Mutating an antibody Fv against an acyl carrier protein

The target is an acyl carrier protein from Planctomycetota.

Target sequence, whose residues carry no prefix: MKNPLVIEQELLEFVSQNADYTGEMDKTVDLIDESILDSLLVTDLALFIESSYGVTLGVGDISPGKMRSVERIAQLVCTKLEKAAKAA

Starting Fv, with heavy (H:) and light (L:) chains each numbered sequentially: VH: QVQLVQSGAEVKKPGSSVKVSCKASGGIFSDYGISWVRQAPGQGLEWMGGIILEDDSTNYAQKFQGRVTITADESTSTAYMELSSLRSEDTAVYYCARWGGELTGLFGMDVWGQGTMVTVSS VL: QSVLTQPPSVSGAPGQRVTISCTGGNSNIGKNLLVHWYQQLPGAAPKLLIYGNKVRPSGVPDRFSGSQSGTSASLAITGLQADDEADYYCQSLEFRQQAWFFGGGTQLTVL

Predicted starting complex, target first:
């Protein structure tokens, strides 16, 4: 399994490159309160996660609470990877 | 393929409640959301609320907050919408629709029930 | 005012091209609009026509297309046919509140 810190950094880079955000992006920035994460970016992010990590997000995963920061998105991805490894 | 079949038409008096069912067949019931959308005669589509079947979390349109309750029963693969304190302006066709069943259509409502006519009259 | 604004009606002759606009009148929907389009034939439930601004589900003819720029999206119908006479709705999810919004609908008449 890929290092969780590497996954977090890659997600941070994706969000930073695809967001129209003028502040300094770090893993704790509130993507909802800063109006960074909208339906279009969520859709692009889900596709990036699937292509990069082989993780499919379901409707229960794309909630504002689970996607509020890059840190939480990385935790979600790592949880999905752990579940996939156990099911194998 | 997922199919959604709704309960039959209802005639209700003002002040009463209605509960419409939406039975799903095909697919895994817990893998998507169910939304409820209504359409008054000659009018447009209006989203009322929805439920995520995995965890039963619900969201309601502000207009209906306090009057609408959406639930689901996994054992029967059925979602329900209950609207209380009915008024004449609640006369409409009520649809259920699935969303989130496939990643590429994540936010699209790709399967619709046939609709349930609810008439509110004295 | 509606979060998503559509013209109330459009018309065209058979074989012609028509477009239906959908505009976010409120920035709460996001800086870049993501819409889905639905066709509602007379007496029928709505049917998903275009999702994610431009993707056609299986079975939708390629004469239906979608596009988006900023807070505006457009549905184009080419080779207009009598059977295209219907109401058309755009829809978007406001992600922060997890609230769905439909446009007011556009009645397409084929003359």
């Amino acid at each position: 399994m890929k290092n969780p810190l590497v996954i977090e950094q890659e997600l941070l880079e994706f969000v930073s490159q695809n967001a129209d955000y003028t502040g300094e992006m770090d893993k704790t920035v509130d993507l909802i309160d800063e109006s960074i994460l909208d339906s279009l970016l969520v859709t692009d992010l889900a596709l990036f996660i699937e292509s990069s990590y082989g993780v499919t997000l379901g409707v229960g995963d794309i909630s504002p609470g689970k996607m509020r920061s890059v840190e939480r998105i990385a935790q979600l991805v790592c949880t999905k990877l752990e579940k996939a490894a156990k099911a194998a | 393929q997922v199919q959604l079949v709704q309960s039959g038409a209802e005639v209700k008096k003002p002040g009463s409640s209605v509960k419409v069912s939406c039975k799903a067949s095909g697919g895994i019931f817990s893998d998507y959301g169910i939304s409820w959308v209504r359409q008054a005669p000659g009018q447009g589509l209006e989203w009322m609320g929805g439920i995520i079947l995995e965890d039963d979390s619900t969201n309601y349109a502000q207009k209906f907050q306090g009057r609408v309750t959406i639930t689901a029963d996994e054992s029967t693969s059925t979602a329900y919408m209950e609207l209380s304190s009915l008024r004449s302006e609640d006369t409409a066709v009520y649809y259920c629709a699935r969303w989130g069943g496939e990643l590429t259509g994540l936010f699209g409502m790709d399967v619709w029930g046939q609709g349930t006519m609810v008439t509110v009259s004295s | 005012q509606s979060v998503l604004t559509q013209p109330p009606s459009v018309s065209g002759a058979p074989g012609q091209r028509v477009t239906i606009s959908c505009t976010g009148g409120n920035s709460n929907i996001g800086k870049n609009l993501l819409v889905h389009w639905y066709q509602q034939l007379p007496g029928a439930a709505p049917k998903l026509l275009i999702y994610g601004n431009k993707v056609r589900p299986s079975g939708v003819p390629d004469r239906f297309s979608g596009s988006q720029s900023g807070t505006s999206a457009s549905l184009a119908i080419t080779g207009l046919q009598a059977d295209d006479e219907a109401d058309y709705y755009c829809q978007s999810l406001e992600f922060r509140q997890q609230a769905w919004f439909f446009g007011g609908g556009t009645q397409l008449t084929v003359l």

Every structure and outcome here comes from computation, and none has been measured.

Problem: What does H:W99P do to target engagement?

Solution: It probably weakens it. H:W99, in CDR-H3, rests against target V59, and proline still reaches that valine, so no lost contact explains the result. Proline may cover the valine less fully than a broad indole ring, or its constrained backbone may suit the loop poorly. The starting design remains the reference, the best design so far.

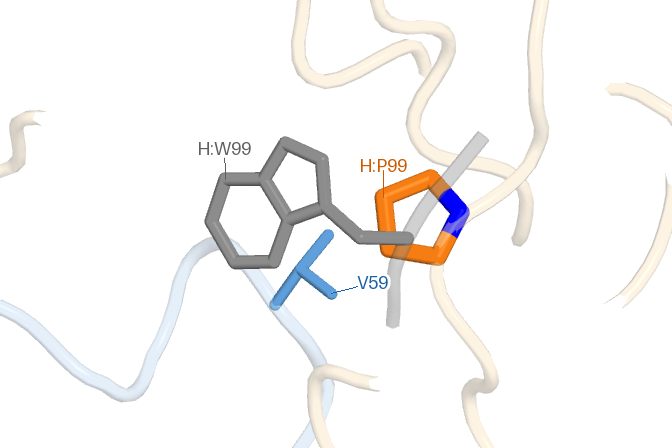
H:W99P beside target V59, with the old side chain in gray, the new one in orange and the target in blue. Dashes in these pictures mark polar contacts in a single prediction; only those that persist from model to model count as bonds in the text.

Problem: Does L:L34T weaken or strengthen the association with the target?

Solution: It is predicted to weaken it greatly. L:L34, in CDR-L1, lies against the helical target residues S39 and L40. With threonine there, the complex cannot be modelled reliably. A shorter, more polar side chain plausibly fails to supply the greasy surface that L40 favors. The leucine stays.

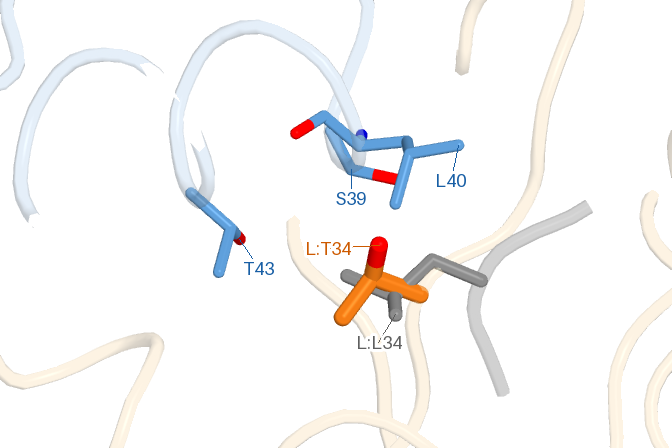
L:L34T with target S39, L40 and T43.

Problem: What binding outcome should we expect from L:Q98E relative to the reference?

Solution: Binding is predicted to improve. Glutamine and glutamate both touch target P64 from this CDR-L3 position, so the mutation adds a negative charge while keeping much the same shape and the same partner. Elsewhere, H:L103 gains a contact with target A46. A small shift in how the Fv sits could be responsible, but no new salt bridge explains the benefit. L:Q98E is carried forward into the reference.

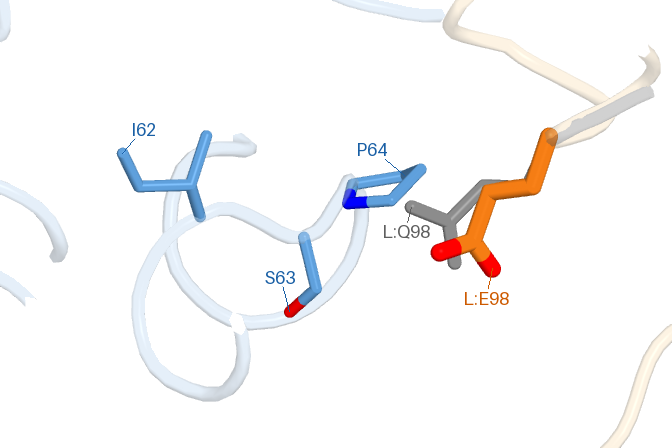
L:Q98E with target I62, S63 and P64.

Problem: Is the L:L93H mutant a tighter or a looser binder than the reference?

Solution: Tighter, by prediction. L:L93, in CDR-L3, hydrogen bonds to target S39 through its backbone, but its side chain has no polar group to offer. Histidine keeps the backbone bond and adds one from its ring to the same serine. Giving this polar target residue a polar partner is the likely source of the gain. L:L93H joins L:Q98E in the reference.

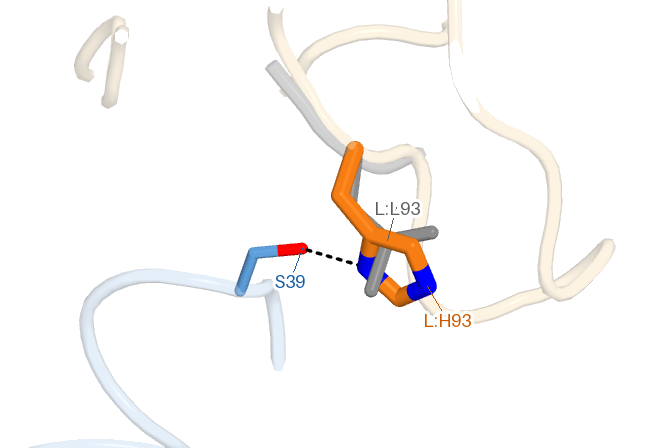
L:L93H with target S39.

Problem: How do H:E54W and H:L103G together affect engagement?

Solution: Predicted engagement is far weaker. In the reference, H:E54 in CDR-H2 only grazes target G60, while H:L103 in CDR-H3 nestles against A46, L47 and E50 on a target helix. The mutant yields no trustworthy bound structure. Glycine removes a hydrophobic side chain and may loosen the loop, while tryptophan adds bulk that may not fit. Either could be to blame, and neither is kept.

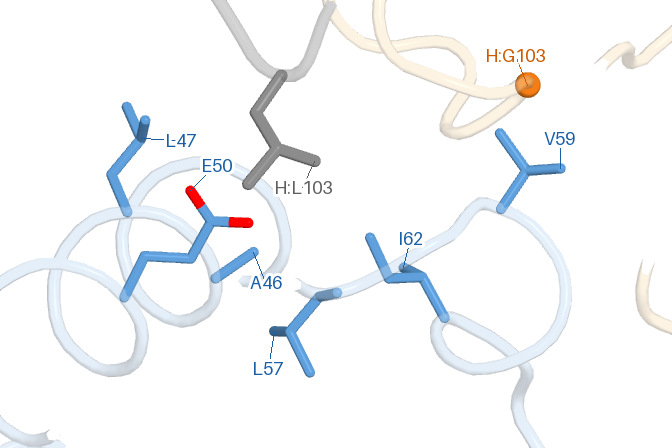
H:L103G, laid onto the reference's pose, with target A46, L47, E50, L57, V59 and I62.

Problem: Does H:L103V strengthen the association or weaken it?

Solution: Neither, as modelled. Valine reaches the same target residues as leucine, A46, L47 and E50, and neighboring H:T104 comes into contact with L47. This patch of helix appears to accept a smaller side chain that is still aliphatic. With no clear gain, the reference keeps leucine.

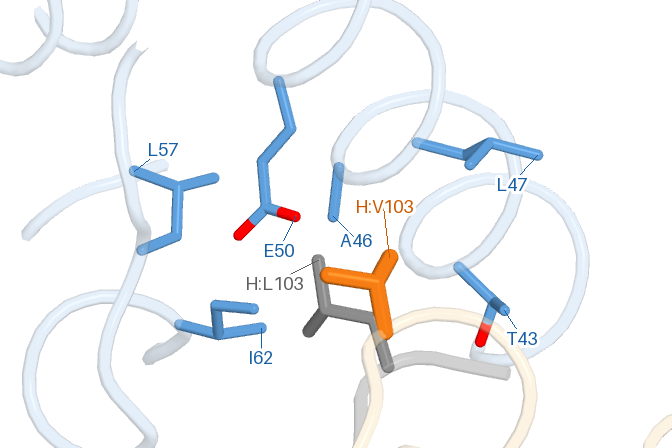
H:L103V with target T43, A46, L47, E50, L57 and I62.

Problem: How is H:F107T expected to bind compared with the reference?

Solution: Binding is expected to be severely impaired. The ring of H:F107, in CDR-H3, sits against target S39 and V42, whereas threonine makes no lasting contact with the target. The loss spreads along the loop, as H:L103 lets go of A46 and E50, and H:L106 of I62. This suggests that the phenylalanine both fills space at the interface and holds its neighbors in position. It is retained.

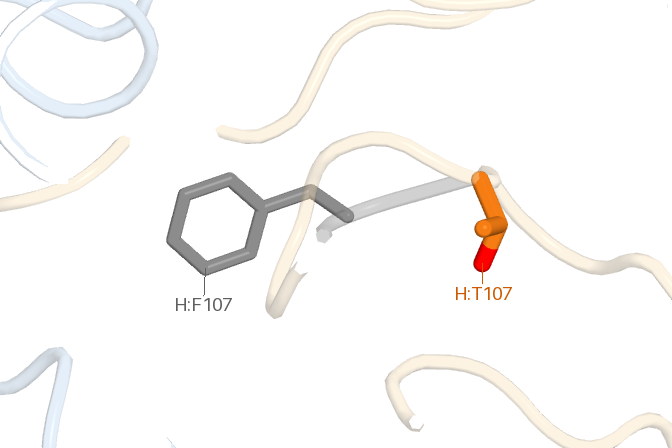
H:F107T, with the old binder laid onto the new pose and no target residue near enough to draw.

Problem: Does L:R96Y make a tighter or a looser binder?

Solution: The prediction is looser. In the reference, L:R96 in CDR-L3 leans on target I32 and hydrogen bonds to both the I32 backbone and S35. Tyrosine still touches I32 but makes neither bond. The missing bonds may matter here, or a rigid aromatic ring may simply fit less well than a flexible chain. The arginine stays.

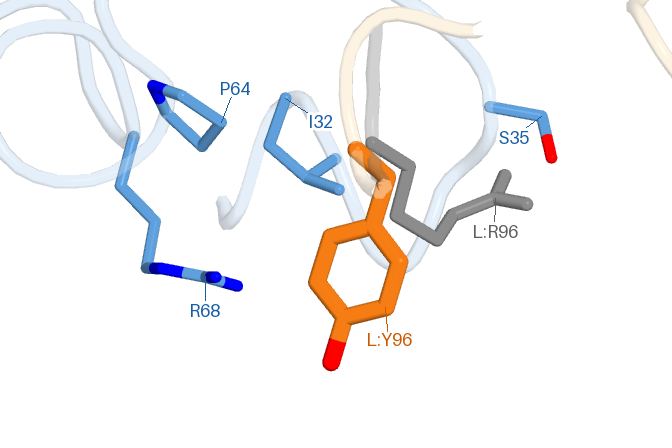
L:R96Y with target I32, S35, P64 and R68.

Problem: What is the consequence of L:F95W for target engagement?

Solution: Engagement is predicted to be much weaker. L:F95, in CDR-L3, occupies a largely hydrophobic site formed by target I32, L37, D38, V42, I62, S63 and P64. Tryptophan loses I62 but keeps the rest, adds contacts with S39 and M67, and hydrogen bonds to S39 through its backbone. Touching more residues need not mean fitting better, and the larger ring may sit awkwardly in a space that suits phenylalanine. The mutation is dropped.

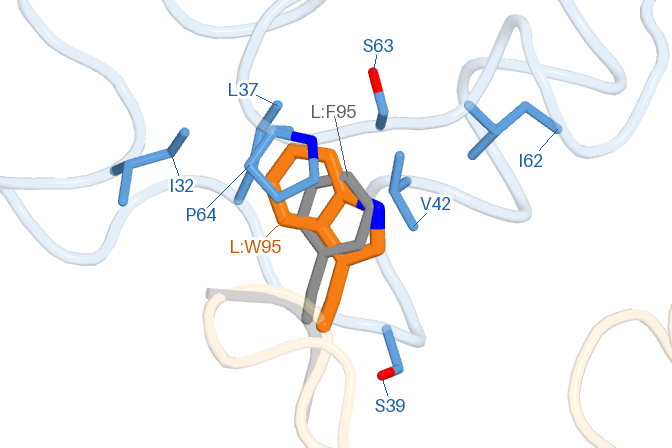
L:F95W with target I32, L37, S39, V42, I62, S63 and P64.

Problem: Does pairing H:T104S with L:N32R weaken or strengthen the association?

Solution: It strengthens the computed association. L:N32, in CDR-L1, only brushes target D38 and L40. The longer, positively charged arginine forms a salt bridge with D38, hydrogen bonds to the backbone of N18 and lies along L40. In CDR-H3, H:T104 skims L47, and its serine replacement skims T43 and L47. The contacts point toward the arginine, but the mutations arrive together, so the gain belongs to the pair. Both enter the reference.

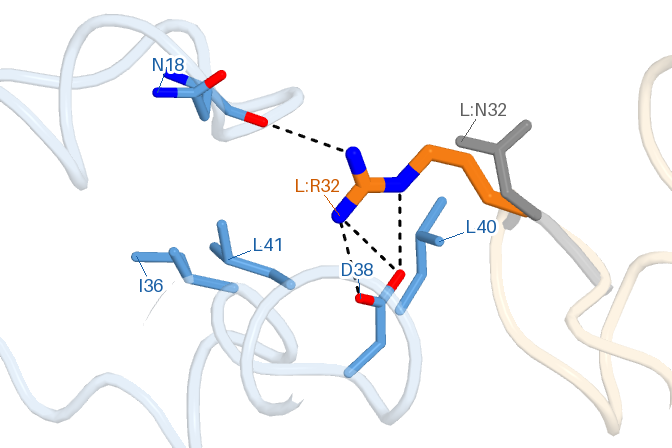
L:N32R with target N18, I36, D38, L40 and L41.

Problem: What should we expect from H:W99P in this updated reference?

Solution: Predicted binding is heavily impaired. The tryptophan still meets target V59, but this time proline has no stable hold on the target. H:F107 also loses S39 and V42, and L:R32 loses its bond to the N18 backbone, although L:F95 picks up M67. Proline fares poorly in both backgrounds, and these distant changes suggest that H:W99 helps support the shape of CDR-H3 and the seating of the Fv. The reference is unchanged.

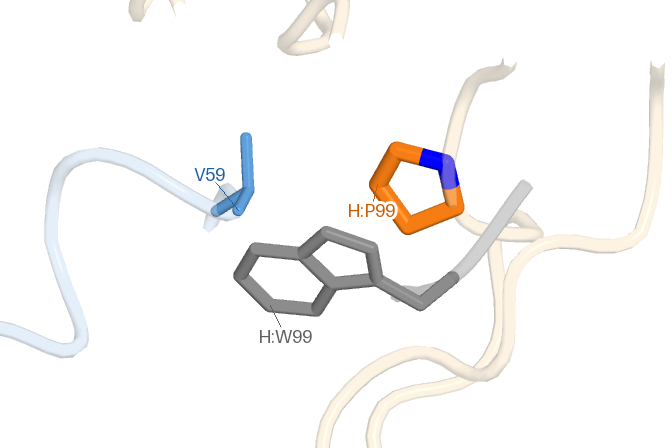
H:W99P with target V59.

Problem: Is the mutant with H:L103V and H:G108S tighter or looser than the reference?

Solution: Neither, since its predicted affinity is about the same. Valine keeps target A46 and L47 but gives up the leucine's contact with E50. Position H:108, also in CDR-H3, makes no consistent target contact as glycine or serine. L:F95 gains a hydrogen bond from its backbone to S39. Valine again looks tolerable at H:103, but neither mutation is carried forward.

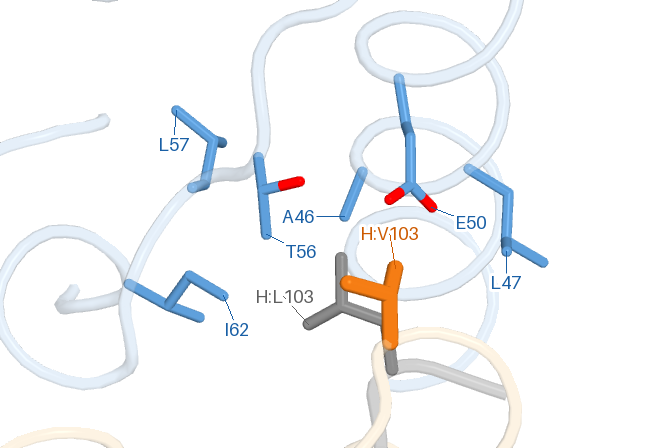
H:L103V with target A46, L47, E50, T56, L57 and I62.

Problem: What do H:S104E and L:R96A together mean for engagement?

Solution: Little change is predicted. H:S104 lightly touches target T43 and L47, and glutamate only grazes L47. In this reference L:R96 contacts I32 without its earlier hydrogen bonds, and alanine just brushes I32 and P64. The arginine therefore seems dispensable in this setting, which hints that tyrosine's trouble lies partly in its bulk, though the backgrounds differ. Neither mutation is kept.

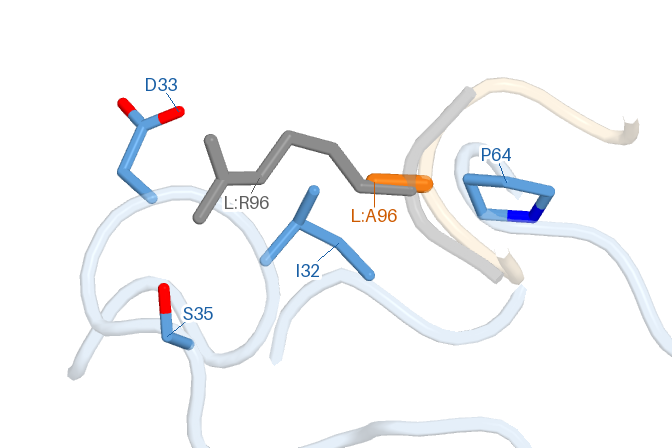
L:R96A with target I32, D33, S35 and P64.

Problem: Does H:E102N weaken or strengthen the association?

Solution: It sharply weakens the modelled association. Neither glutamate nor asparagine makes a persistent target contact from this CDR-H3 position, and the only change elsewhere is a new hydrogen bond from the L:F95 backbone to target S39. The contacts do not explain the result. An effect on loop shape or charge balance is possible, but that is a guess. The glutamate stays.

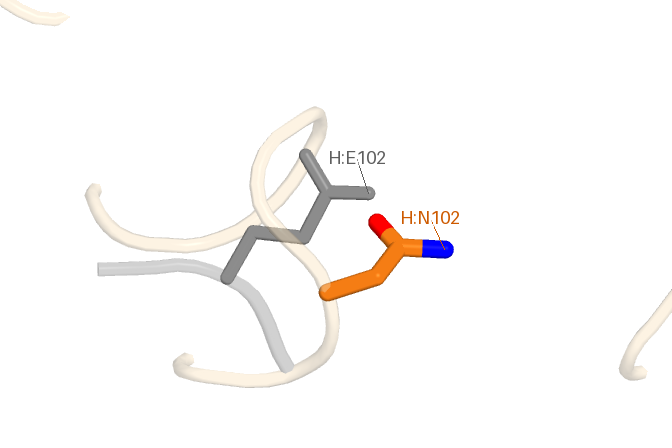
H:E102N, with the old binder laid onto the new pose and no target residue near enough to draw.

Problem: What is the expected binding outcome of H:S104E alone?

Solution: Binding is expected to be comparable to the reference. Serine's faint contacts with target T43 and L47 give way to a faint contact with L47 alone. The position seems peripheral enough to take a longer, charged side chain. This also makes it unlikely that glutamate masks a large penalty from L:R96A in the double mutant. The reference keeps serine.

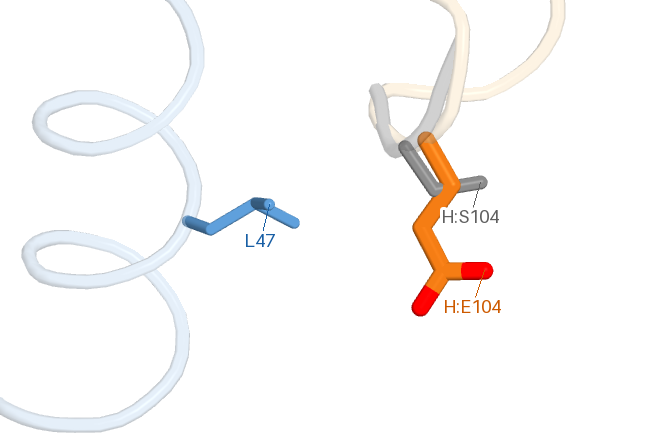
H:S104E with target L47.

The best design overall carries H:T104S, L:N32R, L:L93H and L:Q98E. It is predicted to bind far better than the starting Fv, and its interface is modelled with confidence.

Final Fv: VH: QVQLVQSGAEVKKPGSSVKVSCKASGGIFSDYGISWVRQAPGQGLEWMGGIILEDDSTNYAQKFQGRVTITADESTSTAYMELSSLRSEDTAVYYCARWGGELSGLFGMDVWGQGTMVTVSS VL: QSVLTQPPSVSGAPGQRVTISCTGGNSNIGKRLLVHWYQQLPGAAPKLLIYGNKVRPSGVPDRFSGSQSGTSASLAITGLQADDEADYYCQSHEFRQEAWFFGGGTQLTVL

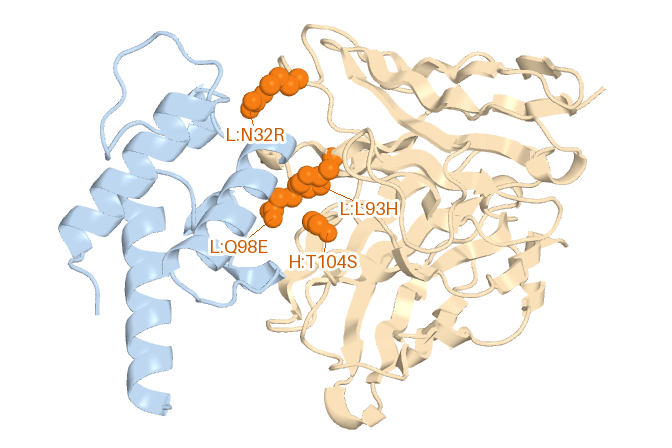
The whole final complex, with the target in pale blue, the binder in pale orange and the side chains that differ from the start as orange spheres.

Against this target, the predictions favor a closely fitted hydrophobic center. They prefer phenylalanine at L:95, among target I32, L37, V42, I62 and P64, and at H:107, against S39 and V42. They also favor leucine at L:34 beside L40 and tryptophan at H:99 over V59. At H:103, either leucine or valine serves the helix around A46 and L47.

Around that center, they favor polar partners for the target's polar groups. These are histidine at L:93 for S39 and, tested only alongside serine at H:104, arginine at L:32 for D38 and the N18 backbone. Glutamate is preferred at L:98 and H:102 for reasons the contacts leave open. There is some freedom at H:104, and L:96 appears to tolerate alanine.

The changes they disfavor are threonine at L:34 or H:107, tryptophan at L:95, tyrosine at L:96, proline at H:99, asparagine at H:102, and the combination of H:E54W with H:L103G. Overall, the predictions reward keeping the hydrophobic fit intact while adding hydrogen bonds and complementary charge near target D38 and S39.